Mutations in a nanobody designed against a bacterial DUF86 protein

The starting design is a 114-residue nanobody that sits across a loop and neighboring helices of a bacterial DUF86 domain-containing protein. All structures and effects described here come from computational prediction, and none has been measured.

Target: MIAATPIRERLLEIEANARLLAELRATPVEAFVREPKVYKLAERCFQVAIECMIDVADHLIAERGWPRPESGHEALRTLGAQGVLPLSFAERIAPMAGLRNLLVHGYMAIDRRKLHSHLSRVEDFREFIRHVEAYLAASP

Starting nanobody: QVQLVESGGGLVQVGGSLRLSCVVSGSIFRLDTMGWYRQAPGKRREMVADIDSDGTTGYAGSVKGRFTISRDNAKKTSYLQMNNVKPEDTGVYYCRLFGLRLYWGQGTQVTVSS

The predicted pose of the binder on its target:
Amino acid sequence: MIAATPIRERLLEIEANARLLAELRATPVEAFVREPKVYKLAERCFQVAIECMIDVADHLIAERGWPRPESGHEALRTLGAQGVLPLSFAERIAPMAGLRNLLVHGYMAIDRRKLHSHLSRVEDFREFIRHVEAYLAASP
Amino acid sequence: QVQLVESGGGLVQVGGSLRLSCVVSGSIFRLDTMGWYRQAPGKRREMVADIDSDGTTGYAGSVKGRFTISRDNAKKTSYLQMNNVKPEDTGVYYCRLFGLRLYWGQGTQVTVSS
């Protein structure tokens, strides 16, 4: 039996940050790259949402006794291999672990135009939530 | 009540081909990602392939290049074309539909003989 409450708390956090990212997506790229209040908020929202996705993956992997991943990328792919997510979707989102690593270690300049382009990925966070919720509802 | 019914299983010789079909019947709000899984005797069920509503596919490494998944949305059907089959492809093949709930078929047997 999976202890669902910690996972659902993480899913709520993903949703909250995805909602903020959706609002920021309306910002034209030229304004986005020049406004620290906007691009720094986007950076933080991506970091938190991606960290929560990886935390959910790690929690499920531990609860199911699946092989321990060596990275967040591998953790997300494991959810695909084990059928929590479609594998096609897991492969699409696994590279987000790289964006999170860049944001966490970000003494190097982040390309703000590239960050803006990632705002199109808000739907991926919502799709992740939907698949995990369906998986939890089917688990006794 | 949604049902998934697999067909097309059977006996196939090593190196041969077989095509599996899965028809989704019943009331469903939206036909989302469809997939195929398999279970060999004594083994855990494993992912084989899936295809989303846009046609984007995912394949397990053990079948990539040999199996092809496709779908016909008008018929609410997914297909698994199995080419160049190997003894390790033997097992029960299950159709799956992703969505608000997890839906599984009852399975169809594929046996690869030499």

Both chains are numbered sequentially, without an antibody numbering scheme. In CDR2, the nanobody's D50 lies against target P86, L87 and S88, and its D52 forms a salt bridge with target R92. CDR1 places T33 on target P86 and R30 near target R130. From CDR3, R96 hydrogen bonds to the backbone of target G83, F98 rests on target L85, P86 and H131, and L102 meets target A138. Framework residues Y37 and M47 touch target G83 and L87, respectively. Each round mutates the nanobody and is compared with the parent sequence, the best design up to that point.

Round 1 makes F98L, replacing the CDR3 ring that lies on target L85, P86 and H131. The variant is predicted to bind more weakly and is dropped. It has no reliable pose, but leucine plausibly covers this patch less well than a flat aromatic ring.

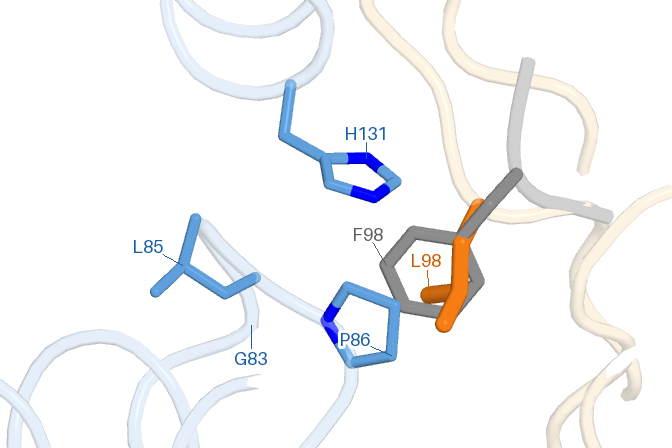
F98L laid onto the parent's pose by target G83, L85, P86 and H131, with the old side chain gray, the new one orange and target residues blue. Here and below, any dashes link polar atoms that lie close in one sampled model; the discussion ignores those that don't recur across predictions.

Round 2 tries D50N/G58A in CDR2. D50 rests on target P86 and L87 and hydrogen bonds to the L87 and S88 backbone and to S88 itself, while G58 grazes target L87 and S88. Predicted affinity is lower. The complex is too uncertain to read, and the two effects cannot be separated here.

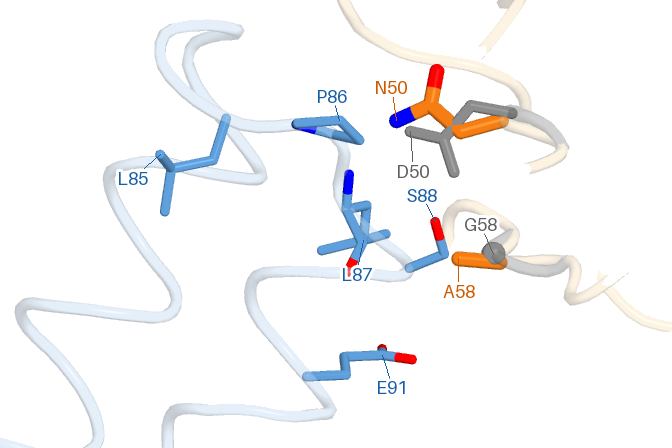
D50N/G58A laid onto the parent's pose beside target P86, L87 and S88.

Round 3 introduces G99D at a CDR3 glycine that only brushes target A134. It underperforms in silico. No dependable pose emerges, though the loop may need glycine's flexibility or lack room for a side chain.

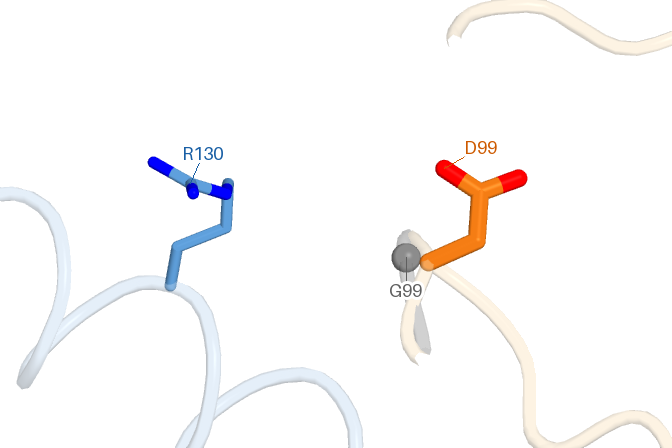
G99D with target R130.

Round 4 tests Y59P, at a CDR2 tyrosine in marginal contact with target L87. The mutation is computed to be unfavorable. The nanobody cannot be placed with confidence, perhaps because proline disturbs the strand leading out of CDR2.

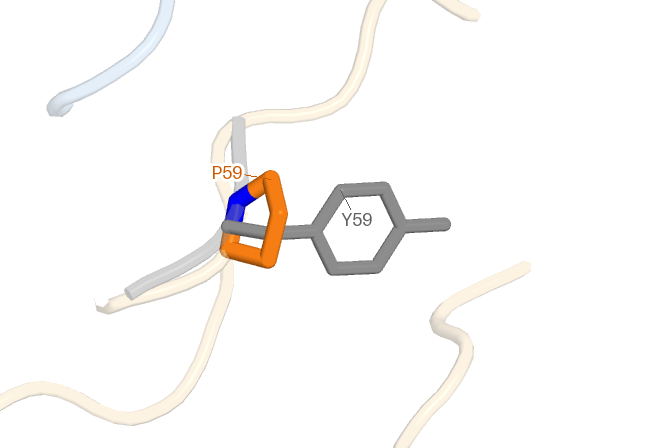
Y59P, with no target residue near enough to draw.

Round 5 combines T57D/G99S, whose original residues lightly touch target S88 and A134, respectively. Binding is predicted to be weaker, and the starting design remains the parent sequence. The pose is again uncertain. A preference for glycine at 99 would fit this and round 3, but T57D could be responsible.

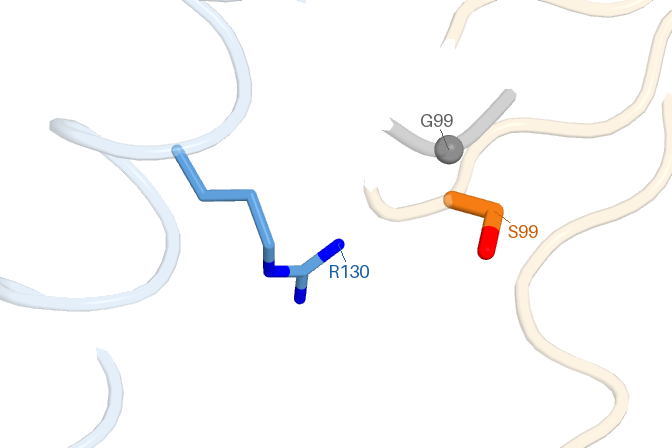
G99S with target R130.

Round 6 makes T33A, at the CDR1 residue resting on target P86. The variant is predicted to bind more tightly and becomes the parent sequence. Alanine keeps the P86 contact, so a methyl group appears sufficient, and removing threonine's branch and hydroxyl may ease the fit against the proline ring.

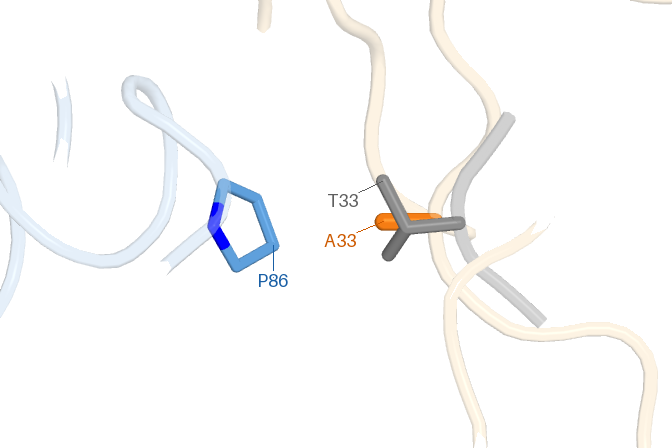
T33A with target P86.

Round 7 applies D50E/D52A, changing both the aspartate bonded to target L87 and S88 and the one paired with target R92. Predicted affinity is far lower, with no trustworthy pose. Alanine cannot form the salt bridge, and glutamate may overshoot the backbone, but their shares of the loss are unknown.

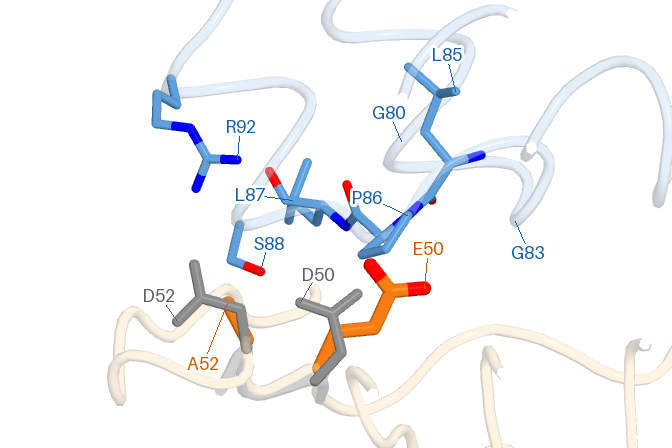
D50E/D52A laid onto the parent's pose near target P86, L87, S88 and R92.

Round 8 tries D32E, at a CDR1 aspartate close to the similarly charged target E127. It outperforms in silico and is carried forward. E32 makes no persistent target contact, so the gain may come from moving a negative charge away from E127.

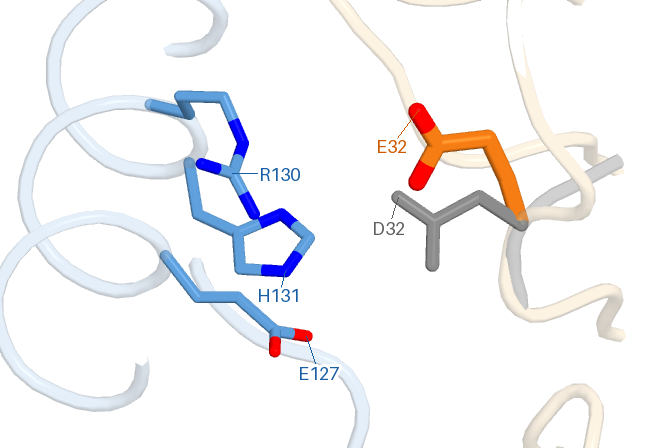
D32E with target E127, R130 and H131.

Round 9 introduces D54R at a CDR2 position with no lasting target contact. The mutation is computed to be favorable and joins the parent sequence. R54 lies near target R92, a like-charge pairing that does not explain the gain. The benefit may be indirect: the nanobody's D52 is no longer close to target E127, and its E32 gains a salt bridge with target R130, although it also approaches E127.

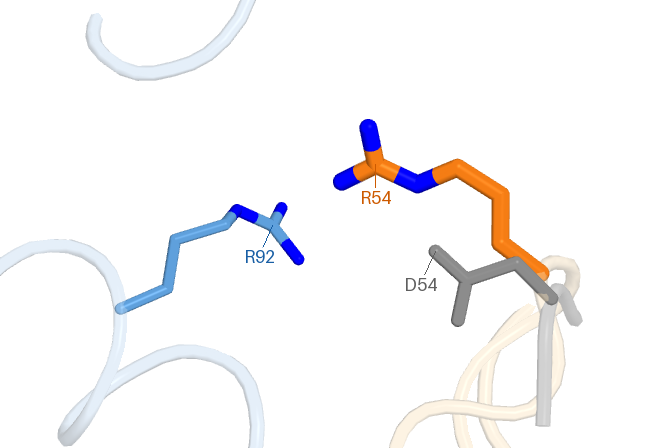
D54R with target R92.

Round 10 tests A33Y, replacing the methyl group on target P86 with a large ring. The variant is predicted to bind more weakly, so alanine stays. Y33 touches target P86, F89, E127 and H131 and hydrogen bonds to R92 and E127. However, the nanobody's E32 loses its salt bridge with target R130, and its L102 loses contact with target A134. The ring probably makes room for itself at the expense of the surrounding fit.

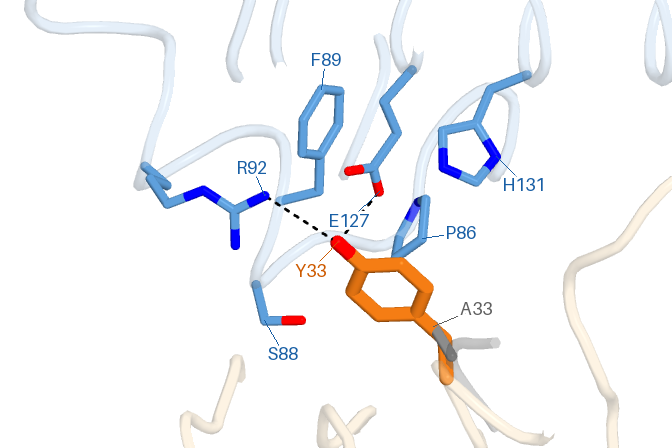
A33Y with target P86, F89, R92, E127 and H131.

Round 11 returns to Y59P in the current parent sequence, where the tyrosine still skims target L87. Predicted affinity is lower, and the tyrosine is retained. This time a pose is available, and proline makes the same faint contact. The contacts offer no explanation, leaving backbone strain as one possibility.

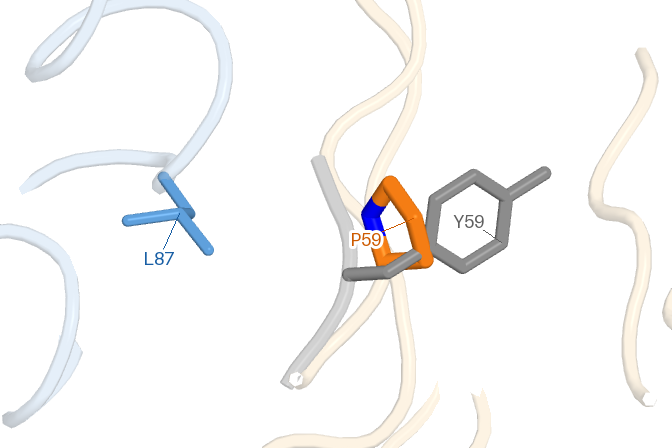
Y59P with target L87.

Round 12 pairs G58A/L102V. G58 grazes target L87 and S88, and L102 lies on target A134 and A138. The pair outperforms in silico, and both mutations are kept. A58 now sits firmly against L87 and S88, while V102 preserves both alanine contacts. The new methyl at 58 may fill a gap, or valine may suit the shallow helix surface; neither is tested alone.

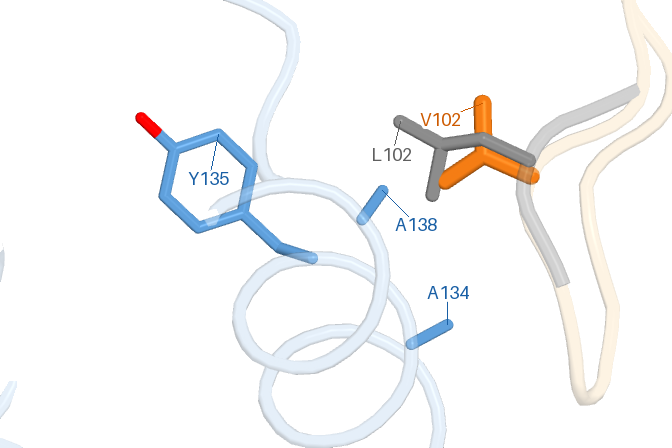
L102V with target A134, Y135 and A138.

Round 13 makes A33Q, again at the alanine on target P86. It is computed to be unfavorable and is not kept. Glutamine holds the P86 contact and adds a hydrogen bond to target E127, which may not repay the cost of confining a long polar side chain. Together with threonine and tyrosine, it suggests that small size matters most here.

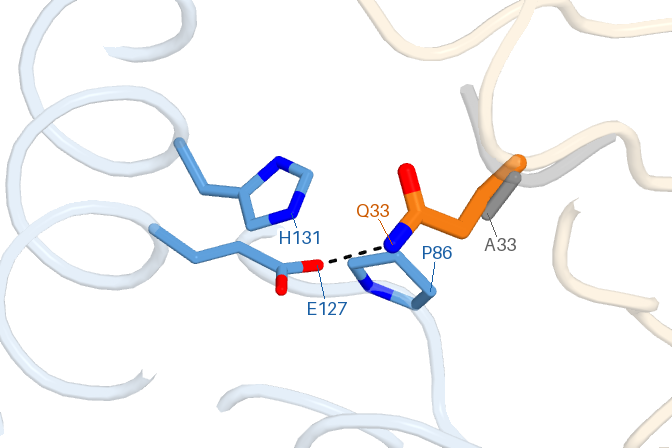
A33Q with target P86, E127 and H131.

Round 14 tries D50L/F98L, altering the aspartate bonded to target L87 and S88 and the ring on target L85, P86 and H131. The variant is predicted to bind far more weakly and has no credible pose. F98L was already unfavorable alone, and leucine at 50 cannot accept hydrogen bonds, so both probably contribute.

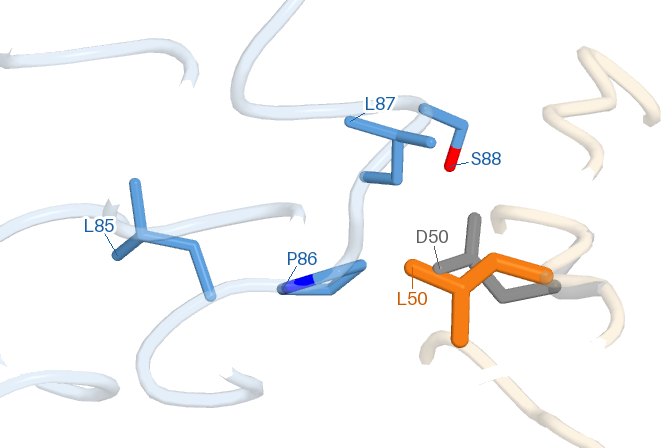
D50L laid onto the parent's pose beside target L85, P86, L87 and S88.

Round 15 combines R30G/D50N. R30 lies near the likewise positive target R130, and D50 holds its bonds to target L87 and S88. Predicted affinity falls steeply, and the binding mode is unresolved. Any charge relief from removing R30 is evidently insufficient, though its own effect remains unknown.

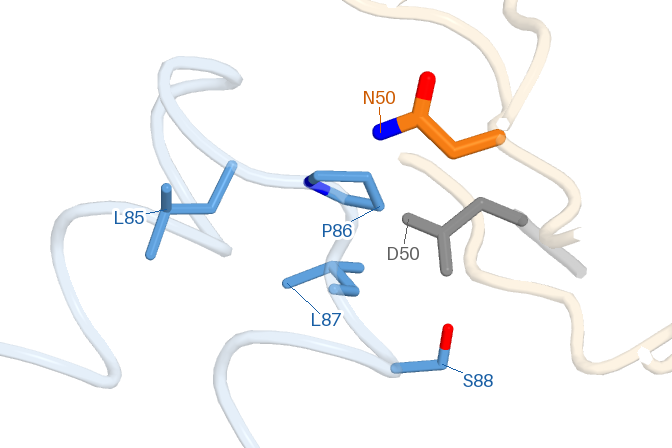
D50N with target L85, P86, L87 and S88.

Round 16 applies F29D/E32D in CDR1. F29 has no stable target contact, and E32 now only just reaches target R130. The variant is predicted to bind more tightly and becomes the parent sequence. D29 also makes no steady contact, but D32 forms a salt bridge with R130 and lies against target E127 and H131, despite sharing E127's charge. The nanobody's R30 now rests on R130 too. Since round 8 favored glutamate at 32, the preference may depend on context, with D29 perhaps reshaping the loop; neither mutation can be credited separately.

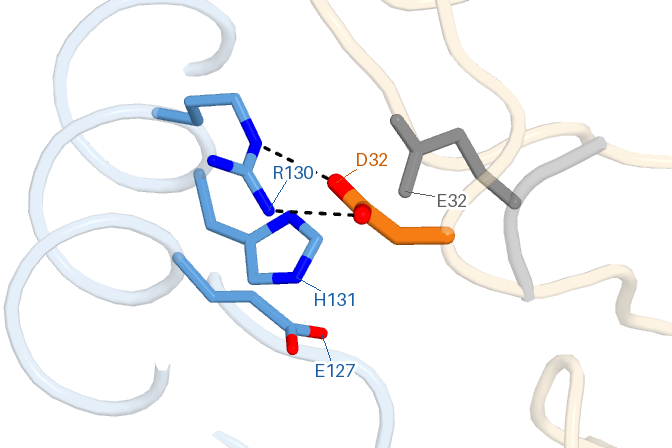
E32D with target E127, R130 and H131.

Round 17 tests D50N alone, at the aspartate bonded to target L87 and S88. It underperforms in silico by a wide margin and is discarded. N50 keeps the P86 contact and the hydrogen bond to the L87 backbone, but loses its packing on L87 and its bonds to S88. The nanobody's R54 gains contact with target R92 and a salt bridge with target D124, while its D32 stops packing on target E127. Asparagine is about the size of aspartate, so the loss points to the carboxylate, whose charged oxygens suit backbone NH groups and a serine hydroxyl.

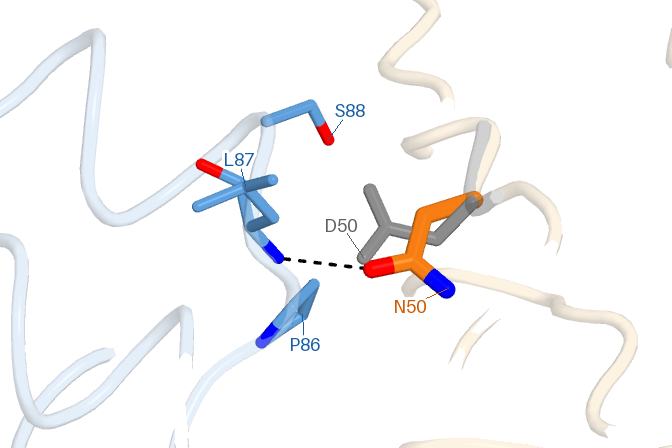
D50N with target P86, L87 and S88.

Round 18 introduces D32H, replacing the residue that touches target E127 and H131 and pairs with R130. Predicted affinity is much lower, and aspartate stays. Without a reliable pose the reason is tentative, but histidine lacks the negative charge for R130 and is bulkier.

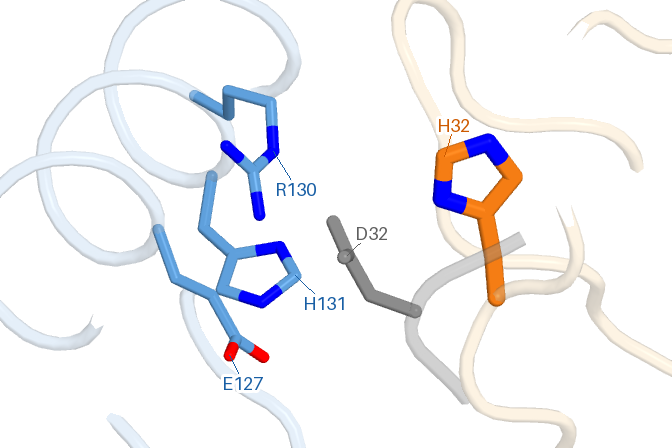
D32H laid onto the parent's pose with target E127, R130 and H131.

The best design is the one from round 16, which differs from the start by F29D/T33A/D54R/G58A/L102V. Its predicted affinity is far higher than the starting design's, and its interface is modelled with confidence.

Final nanobody: QVQLVESGGGLVQVGGSLRLSCVVSGSIDRLDAMGWYRQAPGKRREMVADIDSRGTTAYAGSVKGRFTISRDNAKKTSYLQMNNVKPEDTGVYYCRLFGLRVYWGQGTQVTVSS

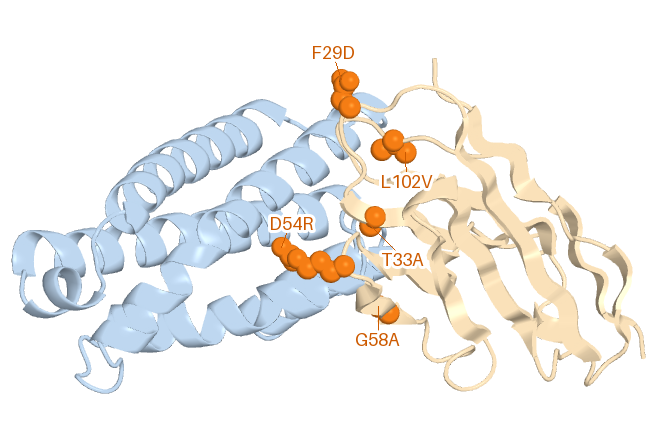
The final complex, with the target pale blue, the nanobody pale orange and side chains that differ from the start as orange spheres.

The predictions favor a binder centered on the target's L85 to S88 stretch. The clearest preference is for aspartate at nanobody position 50, hydrogen bonded to target L87 and S88. Around it they favor alanine at 33 against target P86 and phenylalanine at 98 over target L85, P86 and H131. An acidic residue at 32 suits target R130, with the best length apparently depending on context. The nanobody's D52 salt bridge with target R92, R96 bond to the target G83 backbone and M47 contact with target L87 persist, though none is tested alone.

At the edges, the favored design has compact nonpolar side chains, A58 on target L87 and S88 and V102 on target A134 and A138, with L100 resting on target R130. It also carries R54 and D29, whose roles the contacts leave unclear. The predictions argue against replacing the nanobody's D50, even with a close analogue, and against larger residues at 33, histidine at 32, proline at 59, leucine at 98 and aspartate in place of G99. Added hydrogen bonds are a poor guide on their own, since the variants that gain them at position 33 are computed to bind more weakly.